Client: My target is a MerR-family DNA-binding transcriptional regulator from Actinomycetes: MKSIGEVAGQFGLPAHVLRYWEAEGLLAPARAGDRRRYTDADVHRVAAILVAKEAGFGLADIRTMLAARSTSARHEVTVRHREMLLVRIARAQAALDMIEGECPHDDIMTCPRFQGLLADRLRSSPVPGPDRRSPDQTAEGASGAGGAHAPT

My starting design is an 89-residue minibinder: PTPSEAWKAANPEYAAADDEDDGDENAQRSIDFAIRYYASQGELEDVEGRFERMLEEDPATLRPLLEDLLKDHPGNPILRYFLARARAA

Computed backbone of the complex, before any changes:
């Protein structure tokens, strides 16, 4: 069994975050007296929360998934995140294809492969979902709104 | 240094409480510290559920917290949204 300080150090988290996850219902470590004691199962649960956060799940959805006792109980969360993940994969694959296509142009804005990615982005509606918190992740701070007027 | 060590170095007023497991007082302070940690990471979406519960249960405590967070994160849409709701409560 591990103390809260040992688990926090293992994952590079503030101990306050582990206590917050407990208060939010994601963790339930046992107590030995007044101190928290993390079993191996508790440590794996912390790792699972971190993996899910890296995959783009919010804490409320992670709580739902961890509390579910069947696939059907977590179905709505899974369906929503599957679509988001498929879009992210397609975008990453398109970027990888651009890199592997060995673009010879000094200015990336003149590269035909990159222009193809831009044209696809300009034709497509912005992907709805959790990126609301990062509207500036698009290149110029305007979320994909520029030039979206139906050029097709 | 690890992300926890970097955060503690940048936030010395919170470092002293980090290693102790101190019942109810520490639990309440840990919620406040976690909210401020998530704000510093640009991850306030992860505390919206806590804000909703505070708005229902104790808007008088929520309002000054949001005002304080806006000093360091002016224009943050989550903070502005909840502050408007807390003022209307």
């Amino acid at each position: 069994m591990k103390s809260i300080g040992e688990v926090a150090g293992q994952f590079g988290l503030p101990a306050h975050v582990l206590r917050y996850w407990e208060a939010e219902g994601l963790l339930a470590p046992a107590r030995a007296g007044d101190r928290r004691r993390y079993t191996d199962a508790d440590v794996h649960r912390v790792a699972a929360i971190l993996v899910a956060k890296e995959a783009g799940f919010g804490l409320a959805d992670i709580r739902t998934m961890l509390a579910a006792r069947s696939t059907s109980a977590r179905h709505e969360v899974t369906v929503r995140h599957r679509e988001m993940l498929l879009v992210r994969i397609a975008r990453a694959q398109a970027a990888l294809d651009m890199i592997e296509g060995e673009c010879p142009h000094d200015d990336i804005m003149t590269c035909p492969r990159f222009q193809g990615l831009l044209a696809d982005r300009l034709r497509s509606s912005p992907v709805p979902g959790p990126d609301r918190r990062s509207p500036d992740q698009t290149a110029e701070g305007a979320s994909g709104a520029g030039g979206a007027h139906a050029p097709t | 240094p690890t992300p926890s060590e970097a955060w503690k170095a940048a936030n010395p007023e919170y470092a002293a409480a980090d290693d102790e497991d101190d019942g109810d007082e520490n639990a309440q302070r840990s919620i406040d510290f976690a909210i401020r940690y998530y704000a510093s990471q640009g991850e306030l979406e992860d505390v919206e559920g806590r804000f909703e519960r505070m708005l229902e249960e104790d808007p008088a405590t929520l309002r000054p917290l949001l005002e304080d967070l806006l000093k360091d994160h002016p224009g943050n849409p989550i903070l502005r949204y909840f502050l408007a709701r807390a003022r209307a409560a």

Where do they meet?

Consultant: The binder's second and third helices cover target Pro14, His16, Val17, Tyr20, Trp21 and Leu59, with salt bridges to target Glu24 and Lys53. An acidic binder loop faces target Arg19, Arg35 and Arg36. All structures and effects on binding here are computed, not measured. Residues belong to the binder unless I call them the target's.

Client: For the first round, is D18N+D21R+G42H a stronger binder than the starting design?

Consultant: No, it is predicted to be far weaker. Asp18 originally hydrogen-bonds to target Ala15's backbone, Asp21 pairs with target Arg36, and Gly42 has no stable contact. The variant cannot be placed reliably. Removing two acids and adding an arginine plausibly suits this positive patch poorly.

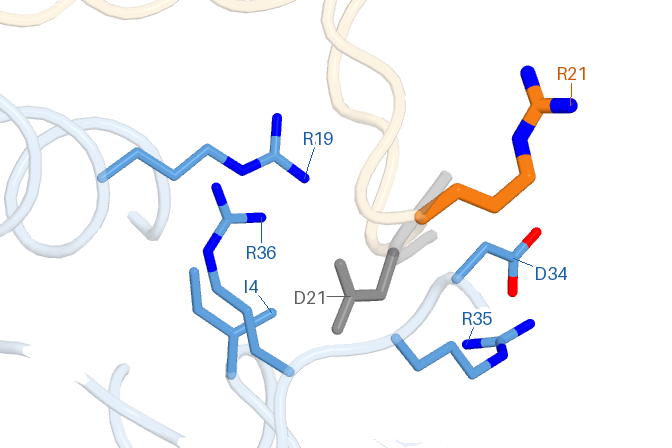
D21R beside target Ile4, Arg35 and Arg36, with the old side chain gray, the new one orange and target residues blue. Dashes in these pictures mark polar contacts in a single prediction; the discussion ignores those that don't recur across predictions.

Client: P3Q+A17L+R50K would impair recognition of the target. True?

Consultant: True, by prediction. Lys50 keeps Arg50's packing against target Tyr20 but loses its salt bridge to target Glu24. Leu17 settles against target His16, Gln3 holds no contact, and Asp18 leaves target Ala15. Either lost bond could contribute.

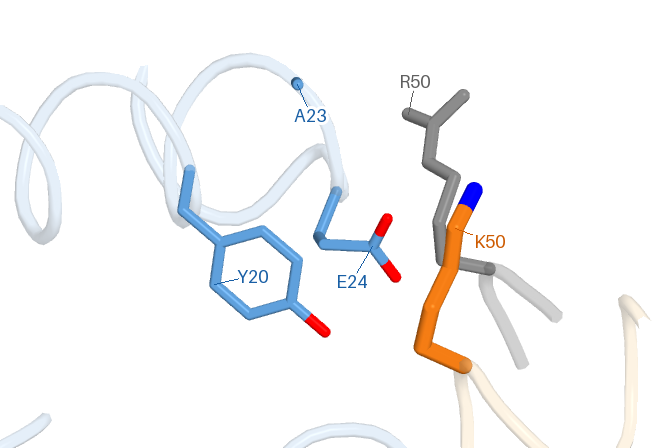
R50K with target Tyr20, Ala23 and Glu24.

Client: I'm planning to introduce S4A+F33G+R50A. What happens to binding?

Consultant: Predicted binding stays about level, so the starting design stands. Ala4 loses a hydrogen bond to target Leu13's backbone, Gly33 gives up most packing against target His16, and Ala50 cannot pair with target Glu24. A new backbone hydrogen bond from Asp46 to target Tyr20 may compensate. Arg50's salt bridge thus looks dispensable here.

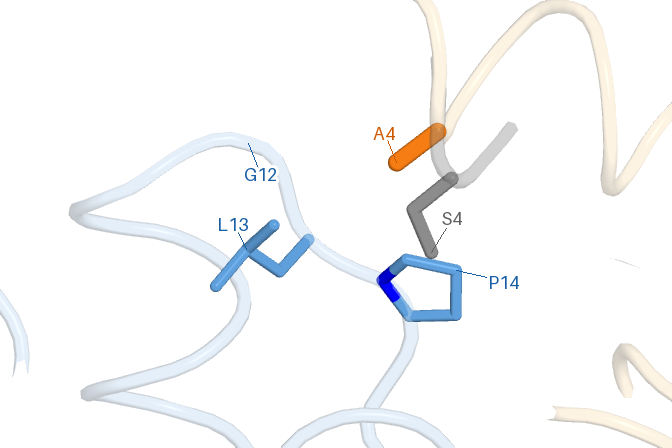
S4A near target Gly12, Leu13 and Pro14.

Client: Any binding penalty from P3N+E43Q?

Consultant: None; it's a predicted bonus, making this the best design so far. Glu43's salt bridge to target Lys53 fades to a light touch from Gln43, and Asn3 loses proline's faint contact with target Gly12. The contacts don't explain the gain, though Asp46 also pairs with that lysine, perhaps making a second acid unnecessary.

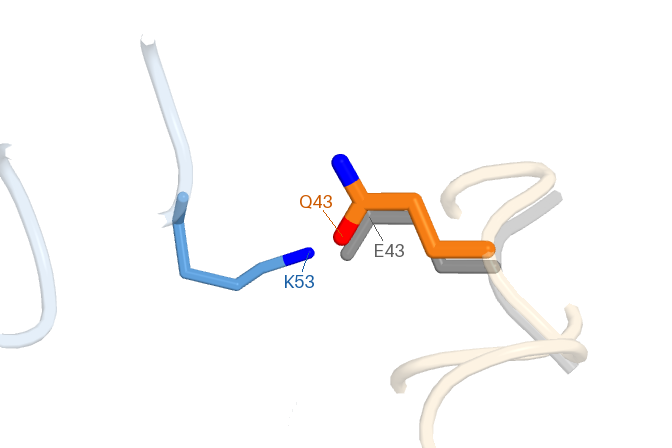
E43Q beside target Lys53.

Client: Is S4N+R29K worse at binding than that new best?

Consultant: No, they're predicted to be comparable, and neither swap is kept. Ser4 hydrogen-bonds to target Gly12's backbone, whereas Asn4 bonds to target Leu13's and packs along that loop. Lys29 loses a marginal contact with target His16. The extra packing brings no evident net benefit.

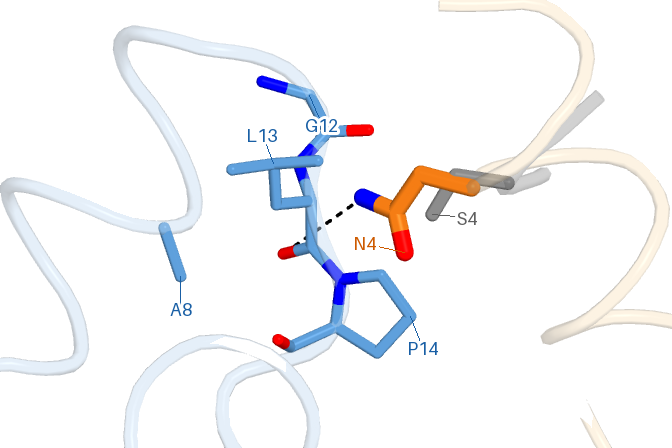
S4N with target Gly12, Leu13 and Pro14.

Client: What's your best estimate: does T2S+A9E+E20D strengthen, weaken or preserve binding?

Consultant: Preserves it, by this estimate, so the design stays unchanged. Positions 2 and 9 remain off the interface. Unlike Glu20, Asp20 brushes target Arg19, Asp34, Arg35 and Arg36, but forms no salt bridge.

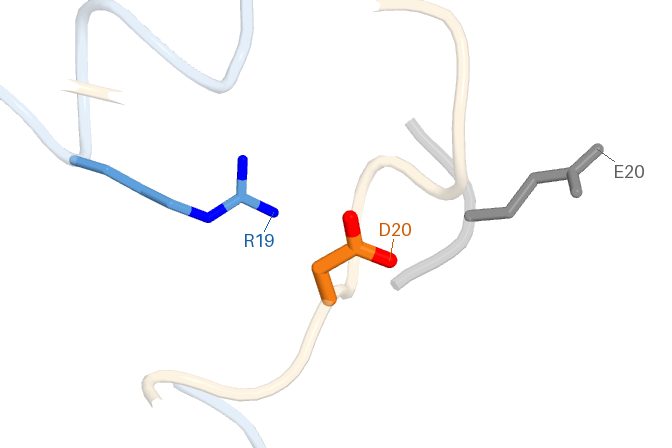
E20D near target Arg19, with the old binder laid onto the new pose.

Client: Is E13D+E20D+V47T a stronger binder than the best design so far?

Consultant: No, it is computed to be weaker. Asp20 gains a salt bridge to target Arg36 and Asp13 makes no lasting contact, while Thr47 largely loses valine's packing against target Tyr20. Threonine replaces a methyl with a hydroxyl, probably a poorer neighbor for that ring.

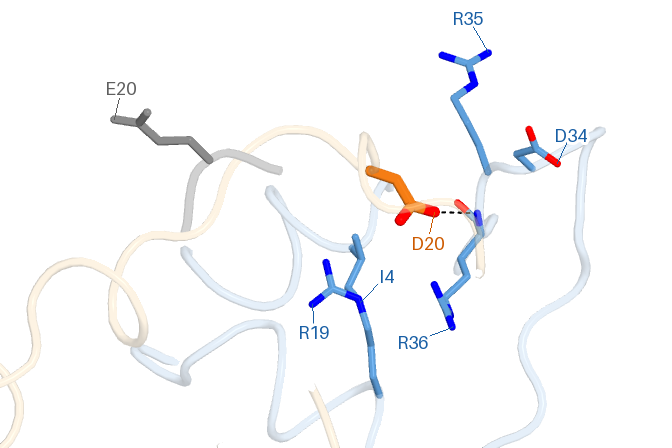
E20D near target Arg19, Arg35 and Arg36, with the old binder superimposed on the new pose.

Client: D46S+R50L would impair recognition. True?

Consultant: True, predicted recognition suffers badly. Asp46 both pairs with target Lys53 and hydrogen-bonds to target Leu59's backbone. Neutral Ser46 still hydrogen-bonds to the lysine but loses the charge pairing and the bond to the leucine. Leu50 drops the bridge to target Glu24 and only grazes target Tyr20. Since alanine is tolerated at 50 in another combination, I suspect Asp46 matters more.

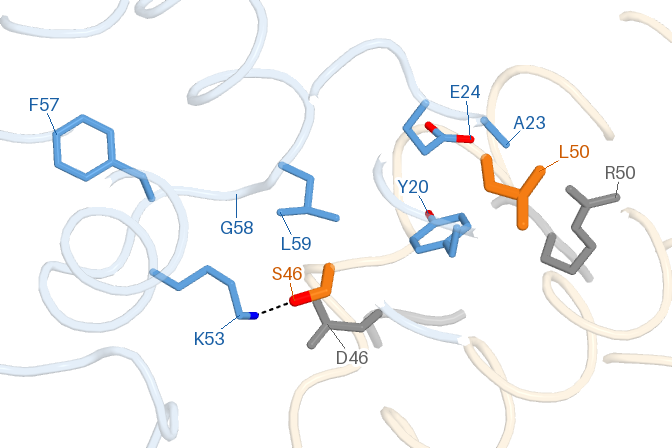
D46S+R50L with target Tyr20, Glu24, Lys53 and Leu59.

Client: Suppose I introduce D22S+Y38Q. What happens to binding?

Consultant: Predicted binding decreases sharply. Tyr38 lies against target Tyr20 and Leu59 and hydrogen-bonds to target Trp21; Gln38 merely skims target Val17. Ser22 also loosens Asp22's contact with target Arg35. Glutamine can hydrogen-bond, but apparently cannot replace the ring's broad packing surface.

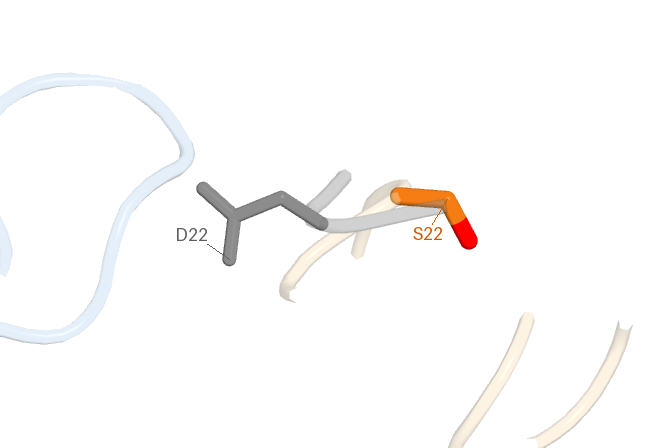
D22S, with the old binder laid onto the new pose and no target residue close enough to draw.

Client: Any binding penalty from S30V+F33Y+R50Y?

Consultant: Yes, a large predicted penalty. Val30 still packs but lacks the hydroxyl with which Ser30 bonds to target His16. Tyr33 loses Phe33's contact with target Pro14, and Tyr50 hardly engages Arg50's partners, target Tyr20 and Glu24. All three give something up, so no single swap takes the blame.

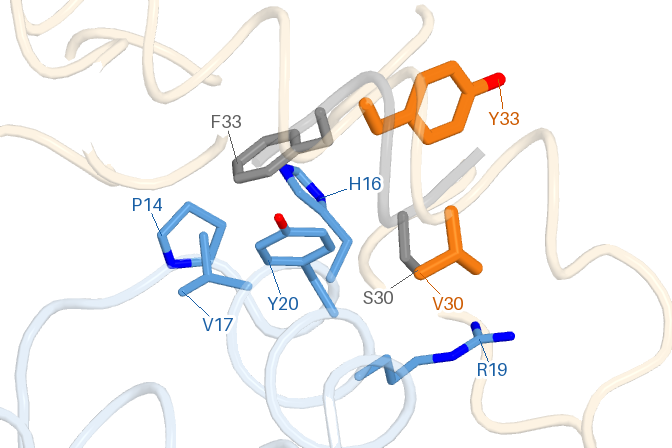
S30V+F33Y beside target Pro14, His16 and Arg19.

Client: Is D22V+D24Y+E25D worse at binding than the best design so far?

Consultant: Yes, worse as modelled. Position 22 moves from target Arg35 to target Asp34, while 24 and 25 stay unengaged. The binder shifts, and Asp46 loses its bond to target Leu59. Shedding two negative charges may also weaken attraction to the target's arginines.

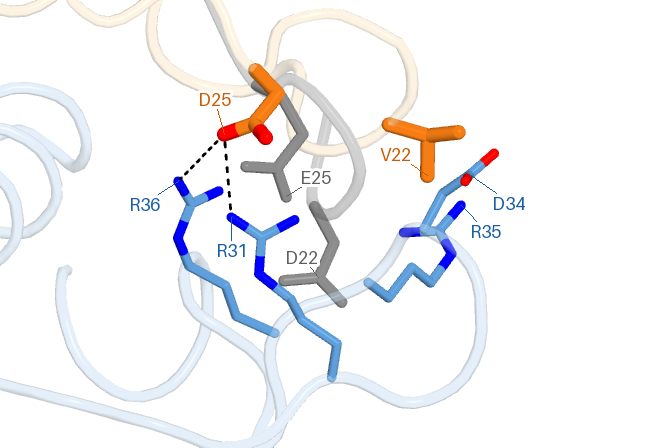
D22V+E25D near target Arg31, Asp34, Arg35 and Arg36, with the old binder overlaid on the new pose.

Client: Would you estimate that D46G+P77Q+Y81E strengthens, weakens or preserves binding?

Consultant: Weakens it greatly, by this estimate. Gly46 keeps the backbone bond to target Tyr20 but loses everything aspartate does with target Lys53 and Leu59. Tyr38 also parts from that leucine. The other swaps remove only faint contacts with target Arg133, so this round again points to Asp46's side chain.

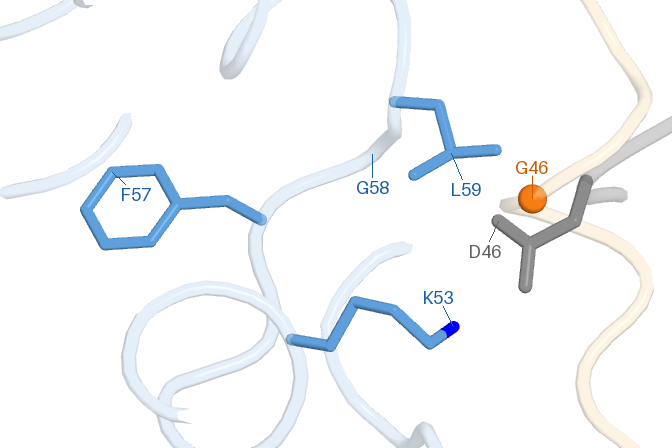
D46G with target Lys53, Gly58 and Leu59.

Client: Is F33Y+E48Y a stronger binder than the best design so far?

Consultant: No, it is expected to be weaker. Phe33 rests against target Pro14 and His16, while Tyr33 again keeps only the histidine. Tyr48 loses a glancing contact with target Pro130. The added hydroxyl at 33 may fit poorly, although neither round containing it isolates that swap.

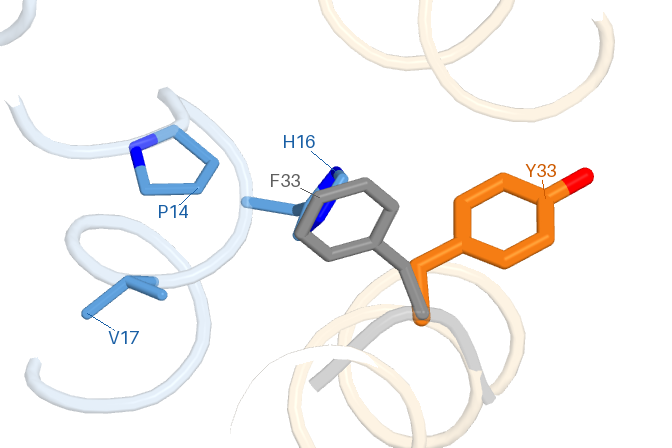
F33Y beside target Pro14, His16 and Val17.

Client: D18S+Y38W would impair recognition. True?

Consultant: True, and severely in the prediction. Trp38 packs against target Val17, abandoning tyrosine's contacts with target Tyr20, Trp21 and Leu59, so an aromatic ring alone seems insufficient. Ser18 trades Asp18's hydrogen bonds to the backbone of target Ala15 and His16 for a backbone bond to target Arg19.

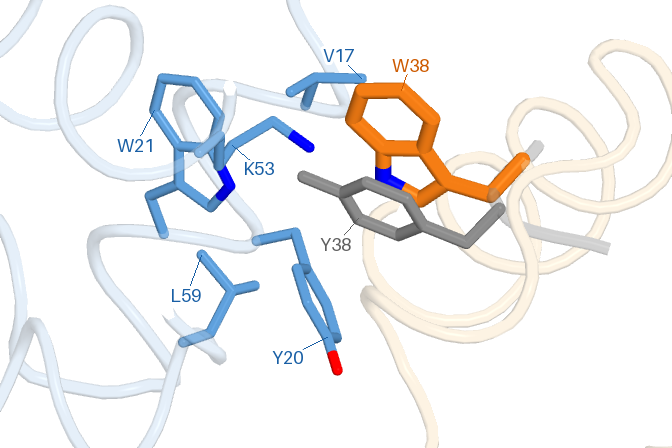
Y38W among target Val17, Tyr20, Trp21 and Leu59.

Client: I'm considering D18N+D19L. What happens to binding?

Consultant: Computed binding decreases steeply, and no dependable bound arrangement emerges. Asp19 has no regular partner beforehand, but Asp18 bonds to target Ala15 and His16 at the start of a helix. Exposed backbone NH groups at such sites favor a negative charge, which asparagine lacks. Losing the neighboring acid may add to the cost.

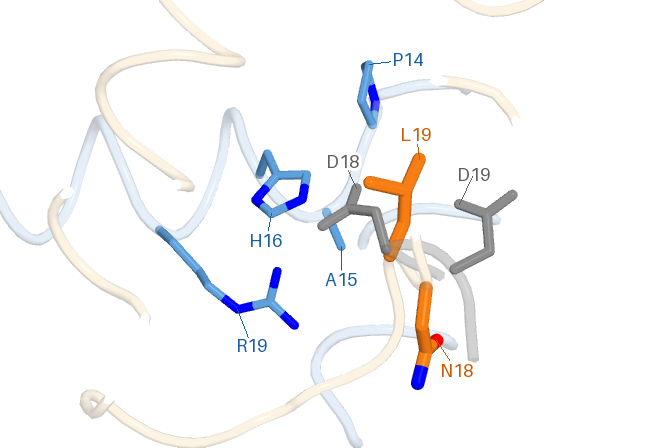
D18N+D19L near target Ala15, His16 and Arg19, with the variant laid onto the earlier design's pose.

Client: Any binding penalty from W7F+E13D+E20D?

Consultant: None; the prediction is a gain, and all three swaps carry forward. Where Glu20 has no stable contact, Asp20 packs against target Ile4, Arg35 and Arg36, forming a salt bridge with the last and a hydrogen bond to its backbone. Phe7 stays off the interface, Asp13 brushes target His16, and Tyr14 now meets target Pro14. The shorter acid seems to fit well, but earlier rounds with E20D bring no gain, so context probably matters.

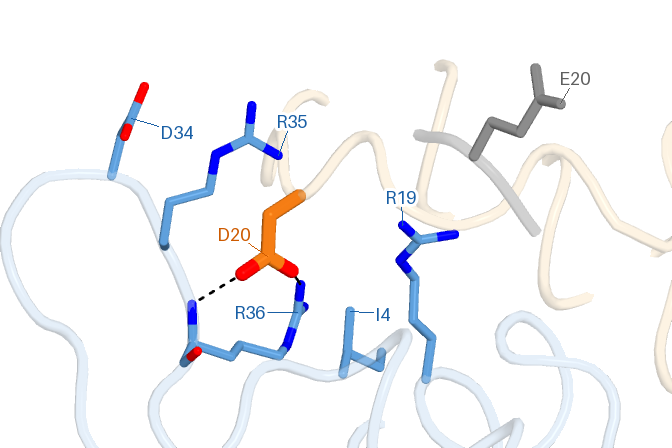
E20D with target Ile4, Arg35 and Arg36, the old binder superimposed on the new pose.

Client: Is Y14L+A39F+E56D worse at binding than this updated design?

Consultant: Yes, it is predicted to be worse. Leu14 loses tyrosine's packing against target Pro14 and only grazes target His16, while positions 39 and 56 remain out of contact. Asp20 also loses its packing and hydrogen bond at target Arg36, suggesting that Tyr14 helps position the loop.

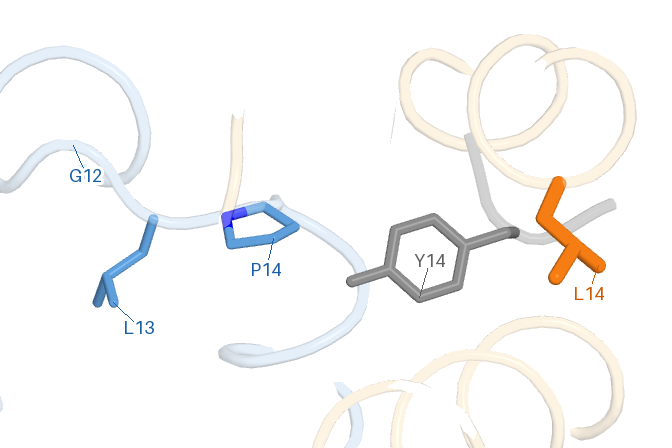
Y14L near target Gly12, Leu13 and Pro14.

Client: By your best estimate, does R29K+D32I+S40A strengthen, weaken or preserve binding?

Consultant: Strengthens it, by this estimate, and the swaps are kept. Lys29 touches target His16 as lightly as arginine does, positions 32 and 40 have no target partner before or after, and Gln43 loses a hydrogen bond to target Lys53. The contacts don't account for the improvement; a more stable second helix is one possibility.

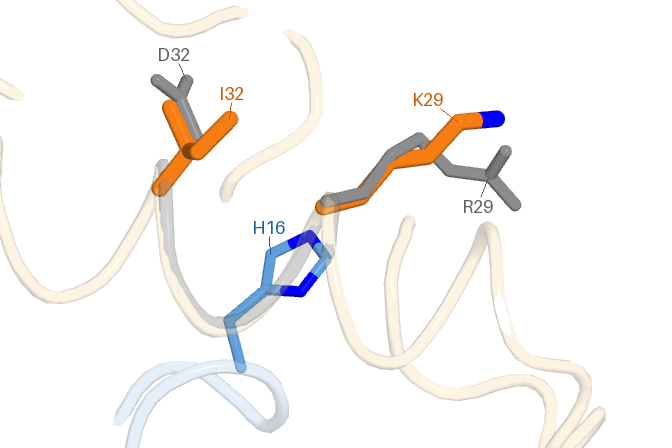
R29K+D32I with target His16.

Client: Which design comes out best overall?

Consultant: The one carrying P3N+W7F+E13D+E20D+R29K+D32I+S40A+E43Q: PTNSEAFKAANPDYAAADDDDDGDENAQKSIIFAIRYYAAQGQLEDVEGRFERMLEEDPATLRPLLEDLLKDHPGNPILRYFLARARAA

It is predicted to bind far better than the starting design, with a confidently modelled interface.

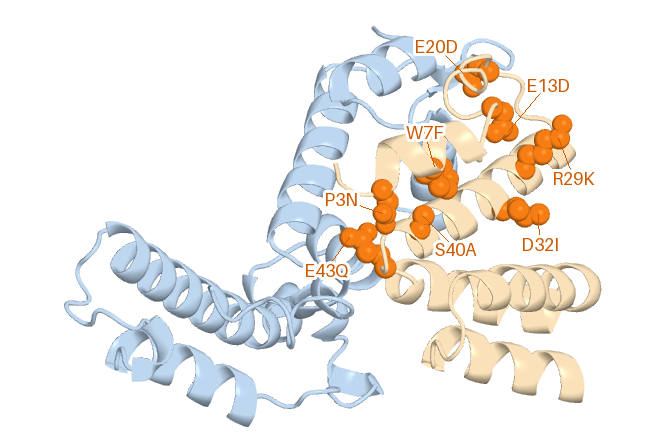
The whole final complex, with the target pale blue, the binder pale orange and side chains that differ from the start as orange spheres.

Client: So what does this target want from a binder?

Consultant: The predictions favor a nonpolar center, with Ala34, Tyr38 and Val47 around target Tyr20, and Tyr14, Phe33 and Tyr37 around target Pro14. They also favor precisely placed polar groups: Tyr38's hydroxyl for target Trp21, Ser30's for target His16, and Asp46's carboxylate for target Lys53 and the backbone of target Leu59.

They prefer an acidic loop, with Asp20 and Asp22 pairing with target Arg36, and Asp22 also with target Arg31. Asp18 looks worth keeping, although it has no steady contact in the final complex. Arg50 and Arg53 pair with target Glu24, and Glu48 with target Arg133, though Arg50 appears replaceable in at least one setting.

They disfavor stripping acids from the loop, shrinking Asp46, replacing Tyr38 with glutamine or tryptophan, and adding hydroxyls at 33 or 47. Since every round combines swaps, each of these preferences remains an inference.